The target is malonate decarboxylase holo-ACP synthase from Pseudomonas aeruginosa, represented by this sequence: ASLLNRVKELQFEDIDLPAWRALRDLRAPLNALGLAWGVTGGAGFELASGVAVLHPDSDLDLLLRTPRPFPRDDALRLLQCFEQCPCRIDLQLQTPAGGVALREWAEGRPRVLAKGSEAPLLLEDPWRIAEVEA

The starting design is a minibinder of 64 residues: SMTFLELLKKLGKLHRLAHKKLPDPKEREEVKKELKKVLKEYVKKNPEEVSPEEGEKVFKIMFN

Modelled complex:
């Protein structure tokens, strides 16, 4: 109670949060991919609703629509852009098999986790046509 | 009277400010608990405006 009252007494300040700075920095490299992308998670909620959700320690959650195979070298280059950002970036590749973490794909693992509407799948190639698996 | 959206905006600003101004994680957690309590009380008193399920979803988004 006393801590909340102390916080209520503080003046509101406009805060240029690390996640917003990261988003501004990432627009150009993400647009250059020529693929649809967007903001999700807390940042996406705040943009849609106007409700303050992010704070100085917040991550930036992104998605990238990848209906066709996304080269591992491109994933690595994008991950290197993320290392320059003032906050952690979590990007999901939207594949035909489901969402795949960019970091996992960039690491070159022989299999990656694809998170779809059903149970997650551990796959060598999230873009391989489903008839190959049948 | 204050709407659900107006309350959320007020609580969100306070939560963000606490993260900026209170360096001690224990103090930030205490403020978070008080804000959660305020939100829970509003949802309880206003079931026609916001369902308990909607309250829980917003609760997770704002405070996780």

The site includes a helix near the start of the target chain, which presents L3, L4 and V7 beside the basic R6 and K8. A loop follows, with L10, F12, I15 and L17 around the acidic E13. Another target helix supplies F45 and E46 and leads into a loop running from G50 to D57. The binder meets this mixed hydrophobic and charged surface with three helices. Its first helix lies across much of the site, its second covers target L3 and L4, and its third reaches target F45, V51 and V53.

All structures here, and all verdicts on whether binding grows, shrinks or stays the same, are computed rather than measured. Each mutant is made from the working design, meaning the best design so far.

If we introduce V31I into the binder's second helix, what we see is roughly steady predicted binding. The valine rests against target L3 and L4. Isoleucine, larger by one carbon, keeps these partners and also reaches target V7. Elsewhere, binder E27 gains a salt bridge with target R6, while binder A18 loses touch with target V7. The position appears to accept a little more bulk without profiting from it, and the working design keeps V31.

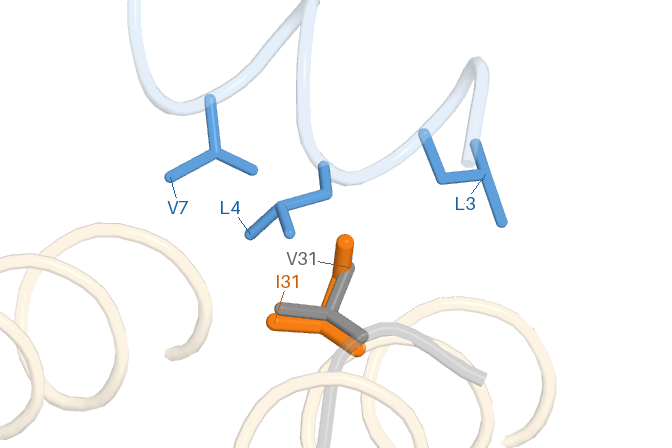
Binder V31I is shown with target L3, L4 and V7, with the old side chain in gray, the new one in orange and target residues in blue. The close-ups each come from a single predicted structure, whose polar contacts are dashed; some don't hold up in repeat predictions, and the text doesn't count them.

Through K20R, E27F and I61M the binder is modified in all three helices, and its predicted affinity falls sharply. In the working design, K20 forms a salt bridge with target E13 and touches target I15, E27 lies against target L3, and I61 meets target F45 and V53. The mutant cannot be placed reliably on the target, so we have no new contacts to compare and cannot single out one mutation. All three are discarded.

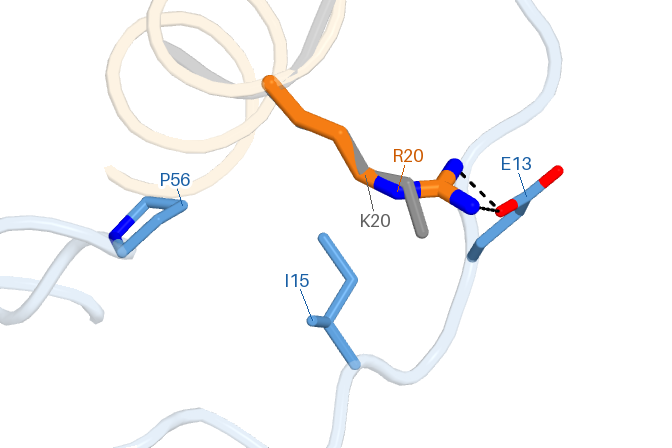
Binder K20R is shown with target E13, I15 and P56.

For L8F, in the first helix, the predicted outcome is a large loss of affinity. Binder L8 makes a hydrophobic contact with target V51, whereas the mutant has no dependable bound structure. Phenylalanine is also hydrophobic, so the likely difficulty is shape: a broad, rigid ring may not fit where the branched leucine does. L8 stays.

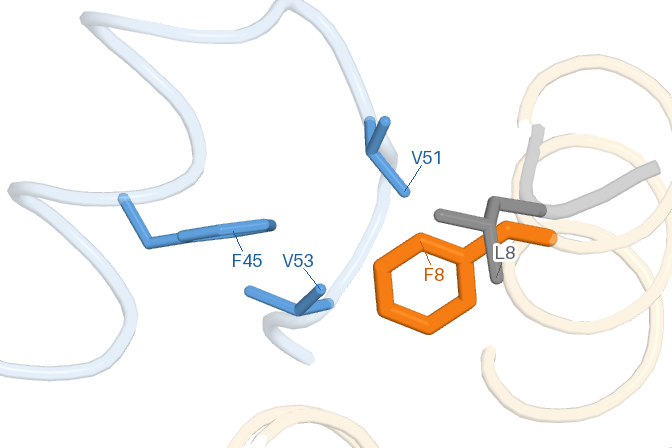
Binder L8F is shown with target F45, V51 and V53.

According to the structural model, L17Y together with E30V leaves binding about the same. Binder L17, in the first helix, touches target V7 and L10. The tyrosine lies instead against target F12, E13 and I15 and forms a hydrogen bond to the backbone of E13. In the second helix, valine at binder position 30 touches target L3 as the glutamate does. One set of contacts may simply replace another of similar worth, although the two mutations could also offset each other. Neither is carried forward.

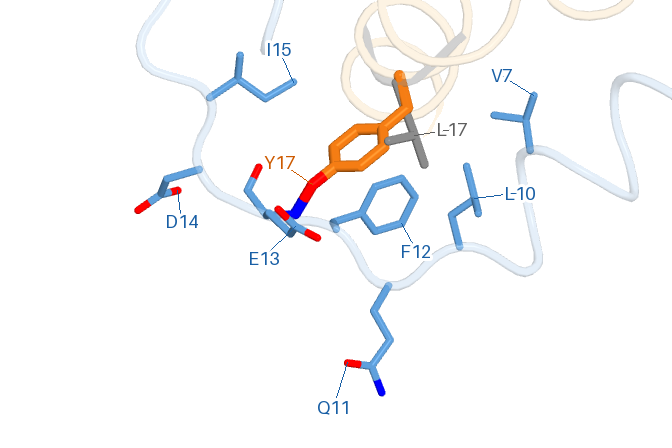
Binder L17Y is shown with nearby target residues, including V7, L10, F12, E13 and I15.

Once L8F and E34W are made together, the modelled interaction is severely undermined. The original binder residues, L8 and E34, touch target V51 and L4 respectively, and no credible complex emerges after their replacement. Because L8F alone produces a large loss, we learn only that tryptophan at position 34 does not rescue it. The pair is dropped.

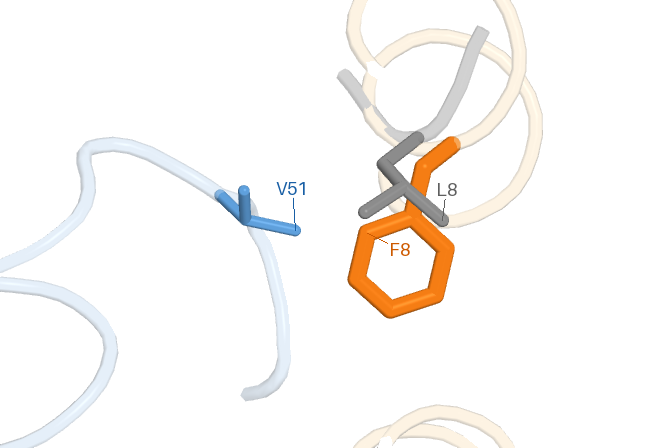
Binder L8F, from the mutant that also carries E34W, is shown with target V51.

Relative to the working design, L14F seems in the model to disfavor complex formation. Leucine and phenylalanine at this first-helix position both contact target V7 and K8. Binder E27 gains its salt bridge with target R6 and binder A18 loses target V7, but the same shifts accompany the neutral V31I. The contacts therefore do not explain the loss, and we retain L14.

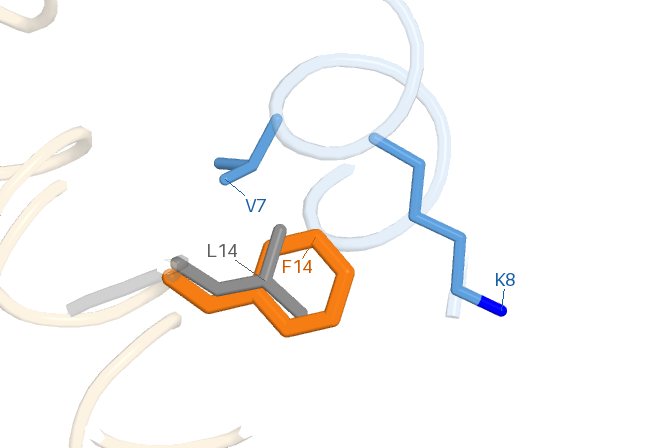
Binder L14F is shown with target V7 and K8.

If we introduce L14V and R16Q, we see much looser predicted binding. Binder L14 lies against target V7 and K8. Binder R16, also in the first helix, touches target I15, L17 and A52, forms a salt bridge with target E46 and donates a hydrogen bond to the backbone of target L54. Valine shortens the first side chain, and glutamine lacks the charge and reach of the second. Either could explain why the mutant finds no convincing position on the target, and neither is kept.

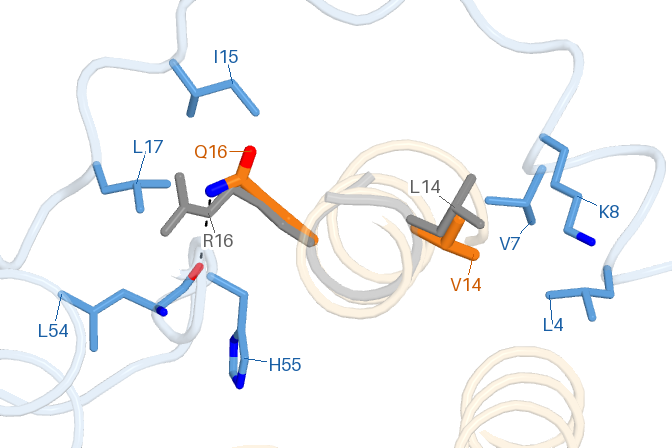
Binder R16Q and L14V are shown with target L4, V7, K8, I15, L17, L54 and H55.

When the binder is modified through L5F and R16Q, its computed affinity falls steeply. Binder L5, early in the first helix, only grazes target S49 and V51, while R16 holds the salt bridge to target E46. The mutant's bound arrangement is too uncertain to read. A second loss involving R16Q casts suspicion on that mutation, but L5F may contribute, and both are set aside.

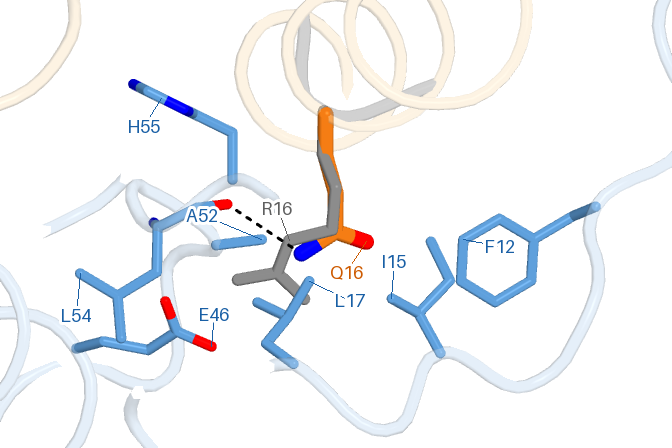
Binder R16Q is shown with target F12, I15, L17, E46, A52, L54 and H55.

For L5N alone, the predicted outcome is a large loss of affinity, with no trustworthy complex. The leucine's faint contact with target S49 and V51 hardly accounts for this. Asparagine is polar and a poor helix former, so it may disturb the binder's own fold. The working design keeps L5.

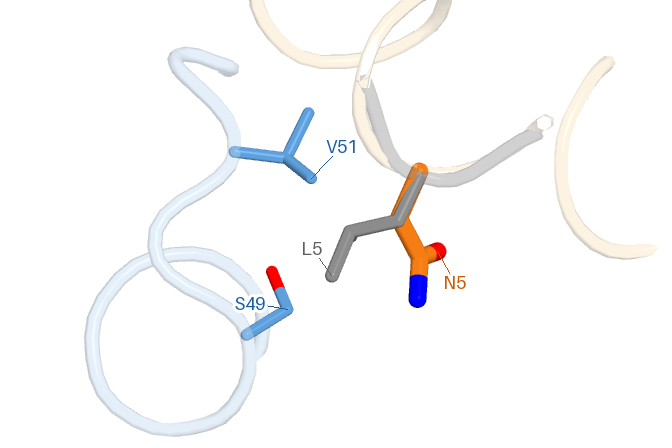
Binder L5N is shown near target S49 and V51, with the mutant laid onto the working design's pose.

According to the structural model, the combination of K13R, R16P and H19R greatly decreases binding. Binder K13 ordinarily touches target F12 and binder H19 touches target H55, but the mutant cannot be positioned with confidence. Proline cannot reproduce the arginine's salt bridge and tends to break a helix. It is a plausible cause, though not an isolated one, and all three mutations are rejected.

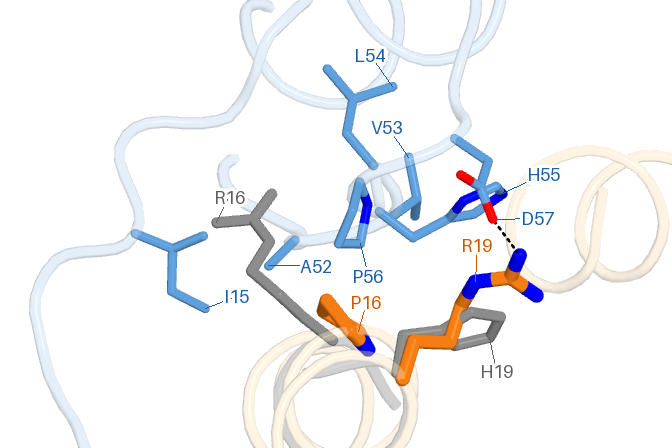
Binder R16P and H19R are shown with target I15 and the loop from A52 to D57.

Once R16N is made on its own, the predicted interaction is badly undermined, and no well-defined complex remains. This mutant isolates binder position 16. Asparagine is short and neutral, so it cannot form the salt bridge with target E46 and probably cannot reach the backbone of target L54. We infer that the arginine's length and charge matter, and R16 stays.

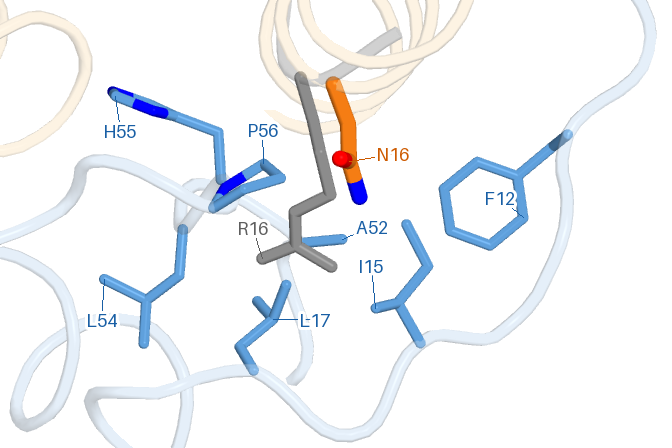
Binder R16N is shown with target F12, I15, L17, A52, L54, H55 and P56.

Relative to the working design, L8M with R16Y and L35I is predicted to disfavor complex formation strongly. Before mutation, binder L8 touches target V51 and binder L35 touches target L4; afterward, no contacts can be assigned reliably. Tyrosine is large but uncharged, so the result fits the idea that bulk cannot replace R16, although the two leucine replacements may share the blame. None is adopted.

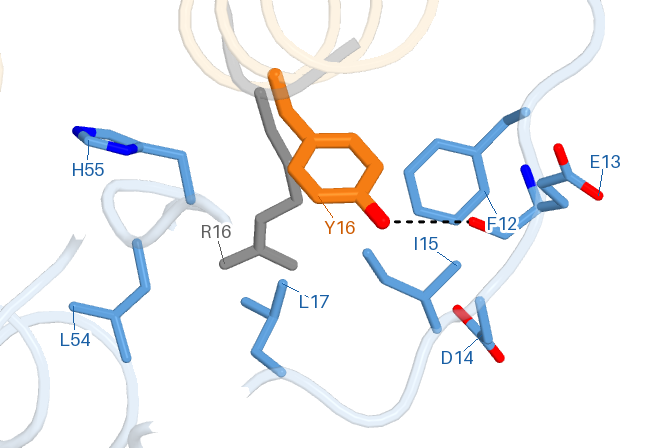
Binder R16Y is shown with target F12 through I15, L17, L54 and H55.

If we introduce G12L, K13F and R16P, what we see is far looser computed binding. In the first helix of the working design, G12 just brushes target A52 and K13 lies against target F12. The mutant, which has no dependable placement, enlarges both residues while exchanging the arginine for a helix breaker. Losing R16 may be enough, but crowding is also possible. The working design is unchanged.

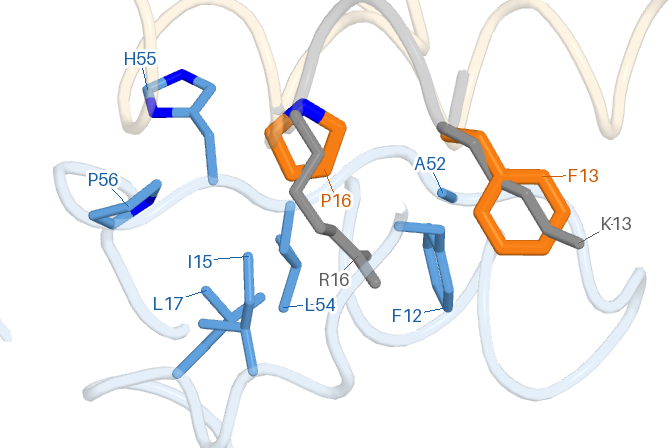
Binder R16P and K13F are shown near target F12, I15, L17, A52 and L54 through P56, with the mutant laid onto the working design's pose.

Through H19Y the binder's first helix is modified, and its predicted affinity rises. The histidine contacts only target H55, whereas tyrosine keeps H55 and extends to target P56 and D57. The longer aromatic side chain probably helps by covering more of this loop. Binder E27 again pairs with target R6 and binder A18 loses target V7, but these shifts also occur in mutants that bring no gain. H19Y enters the working design.

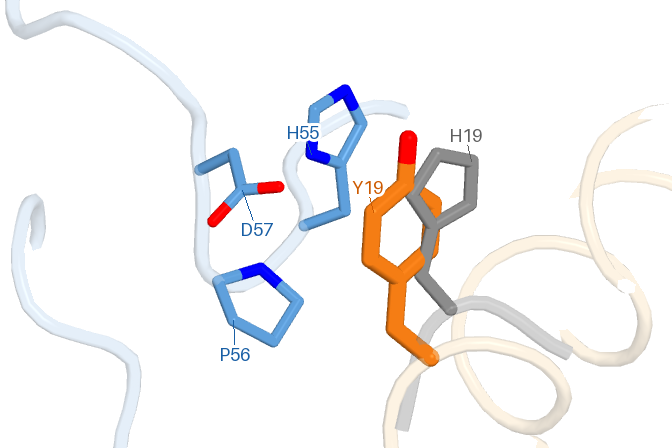
Binder H19Y is shown with target H55, P56 and D57.

For K20E, V38E and K40R together, the predicted outcome is a gain of affinity. Reversing the charge at binder position 20 gives up the salt bridge with target E13, yet the glutamate still touches target I15 and adds target P56. Binder positions 38 and 40, in the second helix, make no lasting target contact before or after. Elsewhere, binder R16 exchanges target I15 for F12, binder L22 gains target L3, and binder E27 loses its bridge to target R6. Binder K10 also comes near the like-charged target K8.

These mixed changes do not clearly explain the gain, and no single mutation can claim it. They do suggest that the lysine's salt bridge is dispensable, as exposed ion pairs often are. All three mutations join the working design.

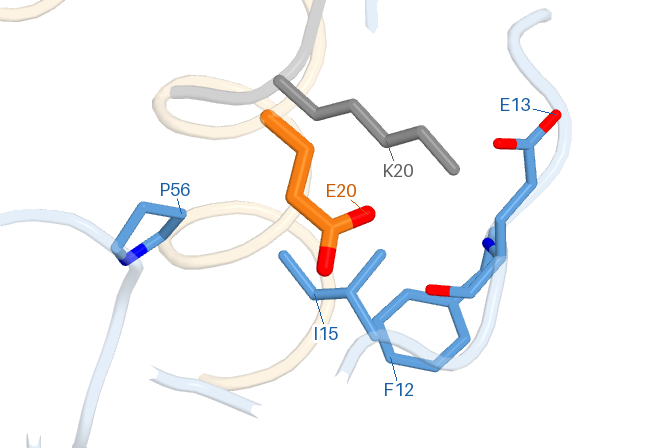
Binder K20E is shown with target F12, E13, I15 and P56.

According to the structural model, H15N with F59I increases binding. Binder position 15, in the first helix, only skims target H55 with either side chain, and position 59, in the third, has no persistent target contact in either form. Binder K10 no longer sits close to target K8, and binder I61 loses target V53. Relief of charge repulsion or altered packing within the binder might help, but the cause is unresolved. Both mutations are kept.

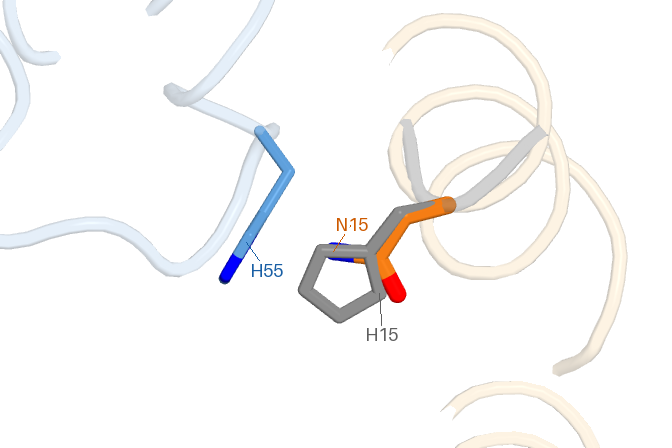
Binder H15N is shown with target H55.

The best design overall thus carries H15N, H19Y, K20E, V38E, K40R and F59I. Its interface is modelled with confidence, and it is predicted to bind far better than the starting design.

Its sequence is: SMTFLELLKKLGKLNRLAYEKLPDPKEREEVKKELKKELREYVKKNPEEVSPEEGEKVIKIMFN

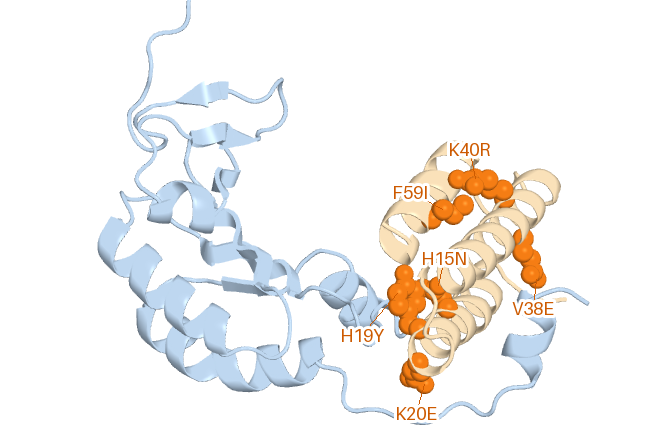
The whole final complex is shown with the target in pale blue, the binder in pale orange and the side chains that differ from the start as orange spheres.

For this target, the predictions favor an arginine at binder position 16, long enough to pair with target E46 and bond to the backbone of target L54 while lying among target F12, L17, A52 and H55. They favor tyrosine at binder position 19, against target H55 and D57, and leucine at binder positions 8 and 14, against target V51 and K8 respectively. Glutamate at binder position 20, beside target I15 and P56, is favored as part of a group of mutations.

Hydrophobic side chains supply much of the remaining modelled interface. Binder L17, L22, V31 and L35 cover the patch formed by target L3, L4, V7, L10 and F12, with some latitude at binder positions 17 and 31, while binder I61 and M62 meet target F45 and V51. Binder E27 and R28 add salt bridges to target R6 and D57. The predictions argue against replacing binder R16, putting phenylalanine at position 8 or 14, or exchanging the leucine at position 5 for asparagine, however slight its contact with the target.